Scientist: What is the target, and where is its site?

Colleague: It is a lipid/polyisoprenoid-binding YceI-like domain-containing protein from a Gammaproteobacteria bacterium, possibly just one domain of it. The site spans strands and neighbouring loops.

Scientist: The target sequence is: MKNIDGIYKVDMLGPFGWEHFSPAFIHDGEYRSASAEHFTHGTYAAEDHGFQMEGNLTQHADHRLLFGRKDIKELPIKFIGRIDDDVIDGEARVTDGSRHSLRFRLNRLPSLN

The starting antibody Fv is: VH: QVQLVQSGAEVKKPGSSVKVSCKASGGSFSDYATSWVRQAPGQGLEWMGWIWPSIDKTHYAQKFQGRVTITADESTSTAYMELSSLRSEDTAVYYCARVDKGFSYWGQGTLVTVSS VL: DIQMTQSPSSLSASVGDRVTITCRASQGTSNKFNWYQQKPGKAPKLLIYDASKLQSGVPSRFSGSGSGTDFTLTISSLQPEDFATYYCQQLSGGTATFGQGTKVEIK

The predicted pose of the binder on its target:
């Protein structure tokens, strides 16, 4: 099984194209990401070329709404993607019963394994 | 390759409504927002709003709030823009556009003429 | 409300000239700033995205620069096919705003 531990650049598909979201840290079964407005903590599984992460996105400042959800400060999310070398590409889904989803890309930073 | 094909030109009377369609081909319709932009004769570009099916959301320019309705049919990969209470100043070419890195793909435009 | 002001509103230039078009936003909150070319009877064409990145298929004589509220489109050596109207655009807060346009005429 390929070790995917490292620091990743997170891109999300927005209404006006791909946007840089925040760095993410993948280490020993845990996924962590933080920005000025949000943080995410979750657990991930990687198997062959499959990637899955389940966690919570928390808004800690009123600045930018993820998934266009204004009235929610904490949102359960799931990433489902494919691992291709240093890139993980897939779908970020809200798991609160809605069918809201966004495309994501995690690009591994070359100097931080 | 992404292509956007719009419905044909229309002539409308003041006070009526118009609904312009924009059919996308080339995949990924629901993941991308579709924007509507109009251009009156001899005038500049004016953004009207967008629809983004993957999160079931629309957003309208303040100038058009209350008169414009943007919808999508994911099964046919088609976005629609409806403008109500038409006036002569609504005479324009109406474009749909899909955003990738900017407004990268544009429909051919639909001329809407409002005449009394 | 963001206002976009392009300068000049029109210009005439000769083939080979360096052409500069400027655009000023009333607020510097945008992370995305684009430039478009439009020829008569045609849909606009994206030239520059994210202030300085050249769209695929666009000639290298087109370049963009700027940050904050002030942005510039440059055509380093004007060609006959560059006769068109040019628009800047800011993408901010889920909205898009175009400048009023600059018409470039070739003498």
């Amino acid at each position: 099984m390929k070790n995917i531990d490292g620091i990743y650049k997170v891109d999300m598909l927005g209404p006006f194209g791909w946007e840089h979201f925040s760095p993410a840290f993948i280490h020993d079964g845990e996924y962590r990401s933080a920005s000025a407005e949000h943080f995410t903590h979750g657990t991930y599984a990687a198997e062959d070329h499959g990637f899955q992460m389940e966690g919570n996105l928390t808004q800690h400042a009123d600045h930018r709404l993820l998934f266009g959800r204004k009235d929610i400060k904490e949102l359960p999310i799931k990433f489902i993607g494919r691992i291709d070398d240093d890139v993980i590409d897939g779908e970020a889904r809200v798991t609160d019963g809605s069918r809201h989803s966004l495309r994501f890309r995690l690009n591994r930073l070359p100097s931080l394994n | 390759q992404v292509q956007l094909v719009q419905s044909g030109a229309e002539v409308k009377k003041p006070g009526s409504s118009v609904k312009v369609s924009c059919k996308a081909s080339g995949g990924s319709f629901s993941d991308y927002a579709t924007s509507w932009v109009r251009q009156a004769p001899g005038q500049g570009l004016e953004w009207m709003g967008w629809i983004w099916p993957s999160i079931d959301k629309t957003h309208y320019a303040q100038k058009f709030q209350g008169r414009v309705t943007i919808t999508a049919d994911e099964s046919t990969s088609t976005a629609y823009m409806e403008l109500s209470s038409l006036r002569s100043e609504d005479t324009a070419v109406y474009y749909c556009a899909r955003v990738d890195k900017g407004f990268s793909y544009w429909g051919q435009g639909t001329l809407v003429t409002v005449s009394s | 409300d963001i206002q976009m002001t392009q300068s000049p509103s029109s210009l005439s230039a000769s083939v080979g000239d360096r052409v500069t078009i400027t655009c000023r936003a009333s607020q510097g909150t945008s992370n995305k700033f684009n430039w478009y070319q439009q020829k008569p009877g045609k849909a606009p064409k994206l030239l520059i995205y994210d202030a300085s990145k050249l769209q695929s298929g666009v000639p290298s004589r087109f370049s963009g620069s700027g940050s904050g509220t002030d942005f510039t489109l440059t055509i380093s050596s004007l060609q006959p096919e560059d006769f068109a109207t040019y628009y800047c655009q800011q993408l901010s807060g889920g909205t898009a705003t175009f400048g009023q346009g600059t018409k470039v005429e070739i003498k």

Colleague: Every structure and effect here is predicted, with no binding measurements involved. Numbering is sequential along each chain. Antibody residues are marked heavy or light; the rest are the target's.

Scientist: The first round combines heavy A33→F, heavy W52→A, heavy V99→H and light L91→M. The alanine rests on P15, the tryptophan covers L13, G14, P15 and L102, and the valine and leucine meet F16. Does predicted binding survive intact?

Colleague: No, it weakens, and no reliable binding geometry emerges. Crowding around P15 and F16 or losing the broad tryptophan ring could be responsible, but the effects cannot be separated.

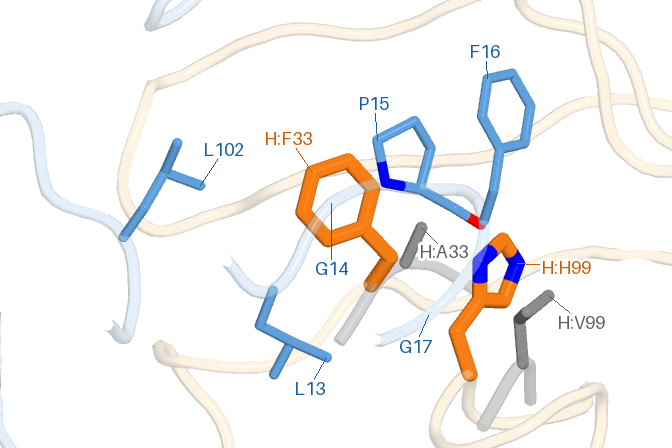
Heavy V99→H and heavy A33→F near target P15 and F16, with old side chains gray, new ones orange and target residues blue. Here and below, any dashes link polar atoms that lie close in one sampled model; some don't hold up in repeat predictions, and the text doesn't count them.

Scientist: Heavy I55 lies against F67, H100 and L102, its backbone hydrogen-bonding to H100, while light A96 touches F16. Do heavy I55→L and light A96→N make a stronger predicted partner?

Colleague: No, a weaker one, with uncertain placement. Leucine branches differently and asparagine brings polarity beside a phenyl ring; either might spoil the fit.

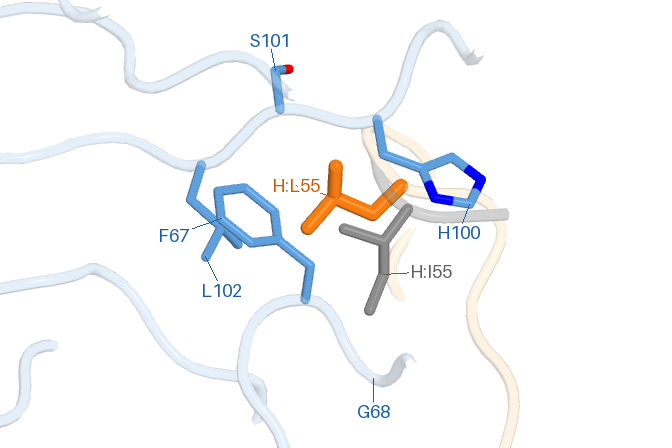
Heavy I55→L, overlaid on the earlier pose, near target F67, H100 and L102.

Scientist: Does light A96→W alone, at that F16 contact, weaken or strengthen modelled binding?

Colleague: It weakens it, leaving no convincing arrangement. The space beside F16 probably cannot hold tryptophan.

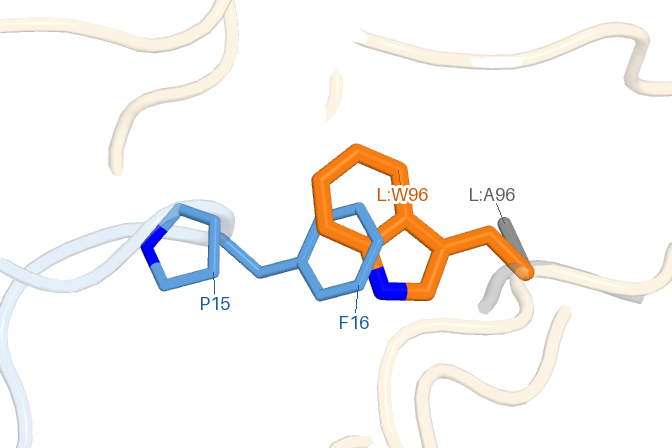
Light A96→W, overlaid on the earlier pose, beside target P15 and F16.

Scientist: Is binding expected to survive heavy I55→R, where isoleucine meets F67, H100 and L102?

Colleague: No, it weakens, and the antibody cannot be placed reliably. A long, charged side chain seems ill suited to this largely hydrophobic patch.

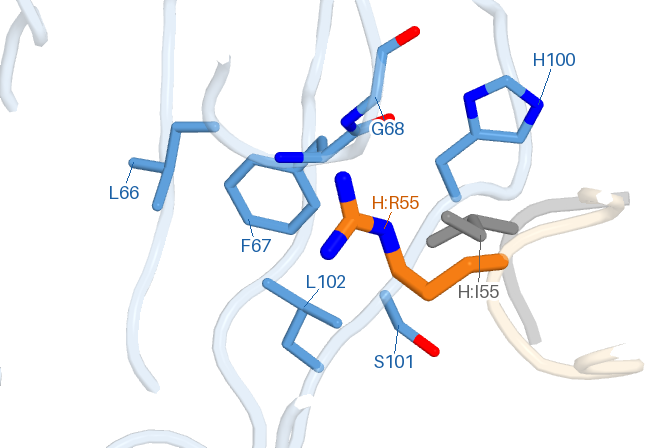
Heavy I55→R, overlaid on the earlier pose, near target F67, H100 and L102.

Scientist: Light K32 hydrogen-bonds to the backbone of W18. Does light K32→M give the target a stronger partner?

Colleague: No, a weaker one is predicted, with no settled orientation. Methionine has similar reach, but its side chain cannot donate that bond, which likely matters.

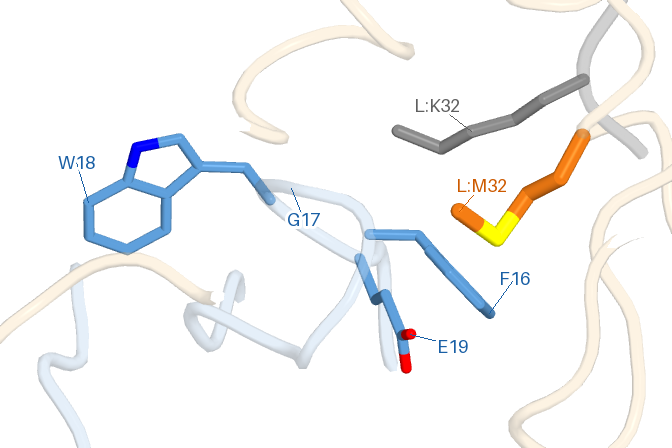
Light K32→M near target G17, W18 and E19.

Scientist: Take heavy A33→G, heavy W52→R, heavy V99→Y and heavy F103→R. The first two originals share P15, and the other two contact F16. Does the set weaken or strengthen computed binding?

Colleague: It weakens it, and the contacts become uncertain. Trading two aromatic rings for charges may disrupt the nonpolar enclosure, though no single replacement can be blamed.

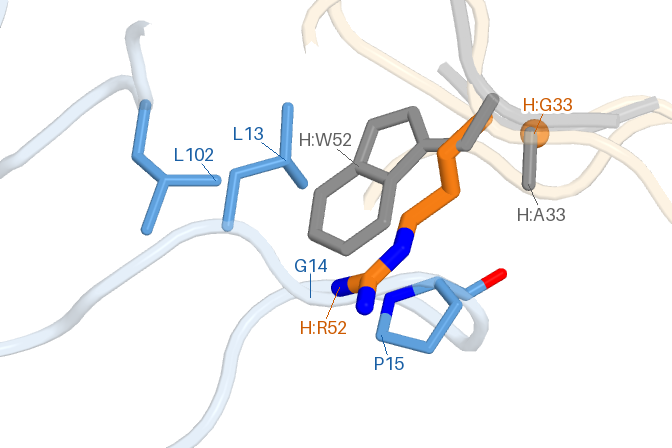
Heavy W52→R and heavy A33→G, overlaid on the earlier pose, near target L13, G14, P15 and L102.

Scientist: Light N31 has no consistent target contact. Does predicted binding come through light N31→K intact?

Colleague: Yes, about unchanged. Lysine finds no lasting partner either, which probably explains the tolerance. The starting sequence remains the working design.

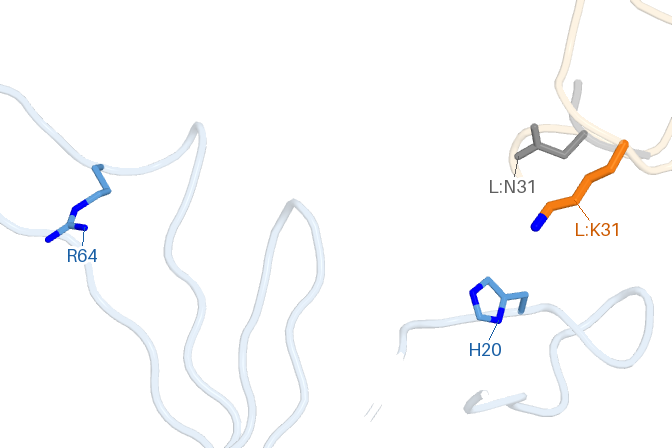
Light N31→K with target H20 and R64.

Scientist: Do heavy I55→N, at the F67 and L102 patch, and light A96→T, at the F16 contact, yield a stronger partner?

Colleague: No, a weaker one in the prediction, without a dependable fit. Both add polarity at nonpolar contacts. The variants so far suggest that shape matters too, since even the pair containing leucine loses ground.

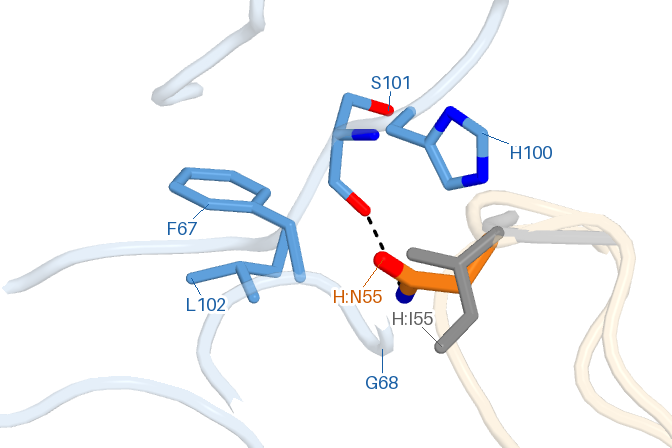
Heavy I55→N near target F67, H100 and L102.

Scientist: Light G94, in CDR-L3, only grazes F16. Does light G94→D weaken or strengthen predicted binding?

Colleague: It strengthens it greatly, and this becomes the working design. Aspartate merely brushes P15 and F16, so these contacts do not explain the gain.

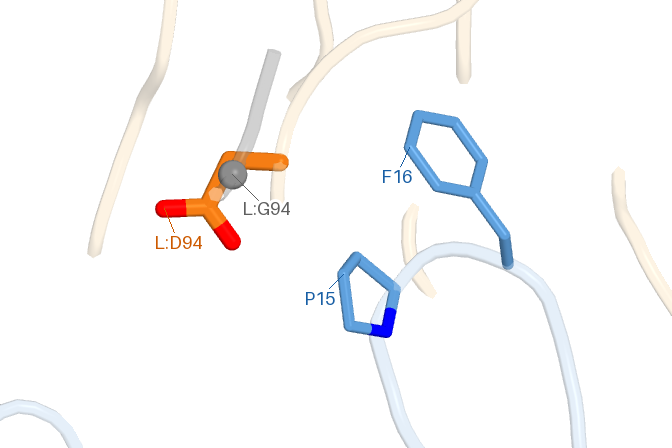
Light G94→D beside target P15 and F16.

Scientist: Heavy A33 touches P15, and light K32 bonds to the W18 backbone. Does modelled binding withstand heavy A33→L with light K32→I?

Colleague: No, it weakens sharply, with no trustworthy placement. Isoleucine, like methionine, lacks lysine's donor group, and leucine may crowd P15. Either could contribute.

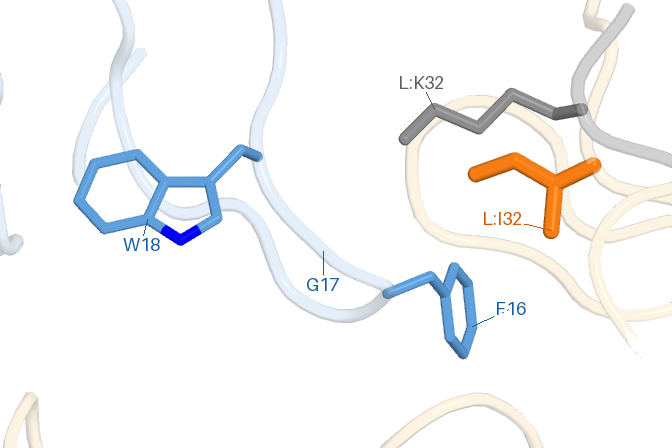
Light K32→I near target F16, G17 and W18.

Scientist: Heavy D31, in CDR-H1, leans on R103. Does heavy D31→V make a stronger predicted partner than the working design?

Colleague: No, a roughly equivalent one, and it is not kept. Valine also rests against R103, suggesting that this contact does not need a negative charge.

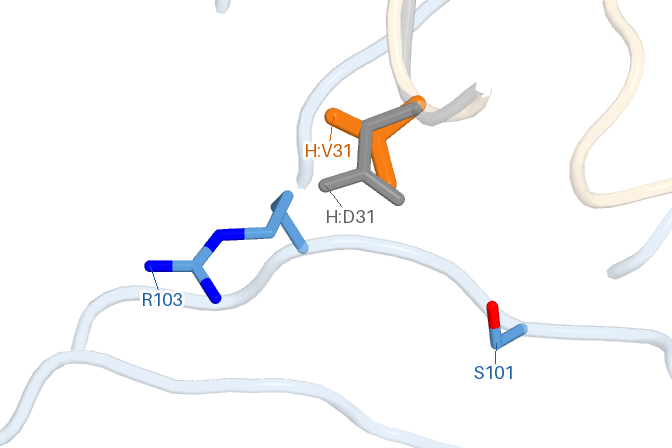
Heavy D31→V near target S101 and R103.

Scientist: In CDR-H2, heavy W50 covers P15 and F16, and heavy S54 hydrogen-bonds to the S101 backbone through both backbone and side chain. Do heavy W50→V and heavy S54→H weaken or strengthen binding?

Colleague: They weaken predicted binding severely, leaving the complex poorly defined. Losing the large ring, the small hydroxyl or both is the likely cause.

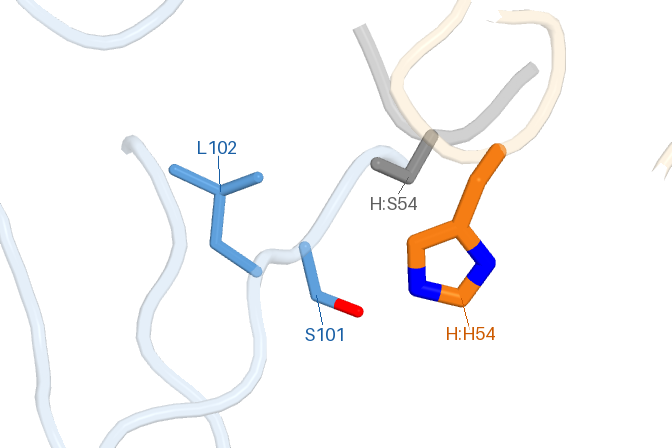
Heavy S54→H beside target S101 and L102.

Scientist: Light L91 sits against F16. Does computed binding survive light L91→I?

Colleague: Yes, essentially intact, though the working design keeps leucine. Isoleucine preserves the F16 contact, probably explaining the tolerance. Elsewhere, heavy D31 comes near the like-charged target E91, without evident net cost.

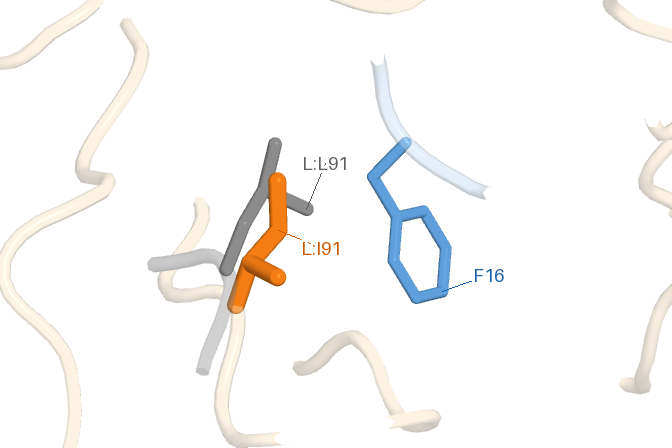
Light L91→I beside target F16.

Scientist: Consider heavy W52→H, heavy V99→S, heavy D100→E and heavy K101→Y. The tryptophan covers L13 through P15 and L102, valine meets F16, aspartate skims G17 and W18, and lysine has no stable contact. Is the result a stronger partner?

Colleague: Yes, a stronger one is predicted, and all four are carried forward. Heavy H52 keeps G14 and P15, loses L102 and hydrogen-bonds to the L13 backbone. Heavy S99 retains F16 and bonds to the P15 backbone. Heavy E100 and heavy G102 make backbone-to-backbone bonds with W18 and F16, respectively. Heavy Y101 lies against W18 and hydrogen-bonds to R105. Satisfying the target's backbone while preserving packing plausibly helps, but the credit belongs to the set.

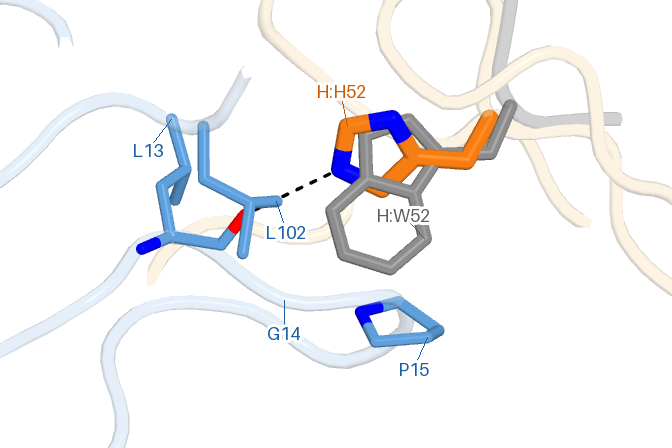
Heavy W52→H near target L13, G14, P15 and L102.

Scientist: Heavy K57 scarcely reaches G68, while light L91 contacts F16. Do heavy K57→T and light L91→A weaken or strengthen modelled binding?

Colleague: They strengthen it, and both are kept. Threonine still only grazes G68, alanine still meets F16, and heavy D56 now rests on H100. Smaller side chains may let the loops settle, but neither replacement is tested alone.

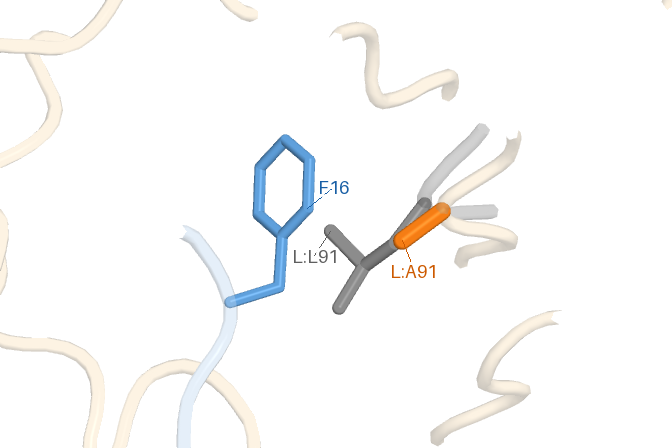
Light L91→A beside target F16.

Scientist: Which design is best overall?

Colleague: That last one, predicted to bind far better than the start: VH: QVQLVQSGAEVKKPGSSVKVSCKASGGSFSDYATSWVRQAPGQGLEWMGWIHPSIDTTHYAQKFQGRVTITADESTSTAYMELSSLRSEDTAVYYCARSEYGFSYWGQGTLVTVSS VL: DIQMTQSPSSLSASVGDRVTITCRASQGTSNKFNWYQQKPGKAPKLLIYDASKLQSGVPSRFSGSGSGTDFTLTISSLQPEDFATYYCQQASGDTATFGQGTKVEIK

It carries heavy W52→H, K57→T, V99→S, D100→E and K101→Y, plus light L91→A and G94→D. In its confidently modelled interface, heavy framework W47 also touches F16, and light D94 forms a salt bridge with R64. That attraction might explain the aspartate's benefit, although the bridge is not seen in the round that introduces it.

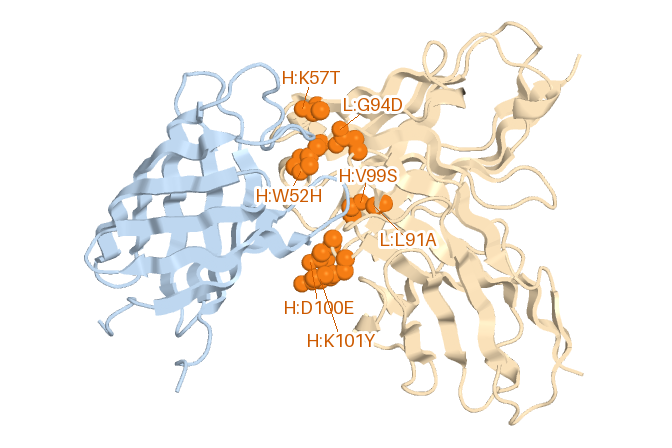
The whole final complex, with the target pale blue, the binder pale orange and side chains differing from the start as orange spheres.

Scientist: What does this target want from a binder?

Colleague: The predictions favor enclosing P15 and F16 with aromatic heavy W47, W50 and F103, alongside small heavy A33, light A91 and light A96. They favor hydrogen bonds to the target's backbone from heavy H52, S54 and S99, light K32 and the CDR-H3 main chain. Around that core, they prefer hydrophobic heavy I55 against F67 and L102, heavy Y101 reaching W18 and R105, and acidic light D94 near R64.

Heavy 31 and light 31 tolerate the replacements tried. The predictions argue against bulk at light 96, arginine at heavy 55 and removing the donor at light 32. Less certainly, because those replacements come in groups, they discourage enlarging heavy A33, adding polarity at heavy 55 or light 96, and giving up heavy W50, S54 or F103.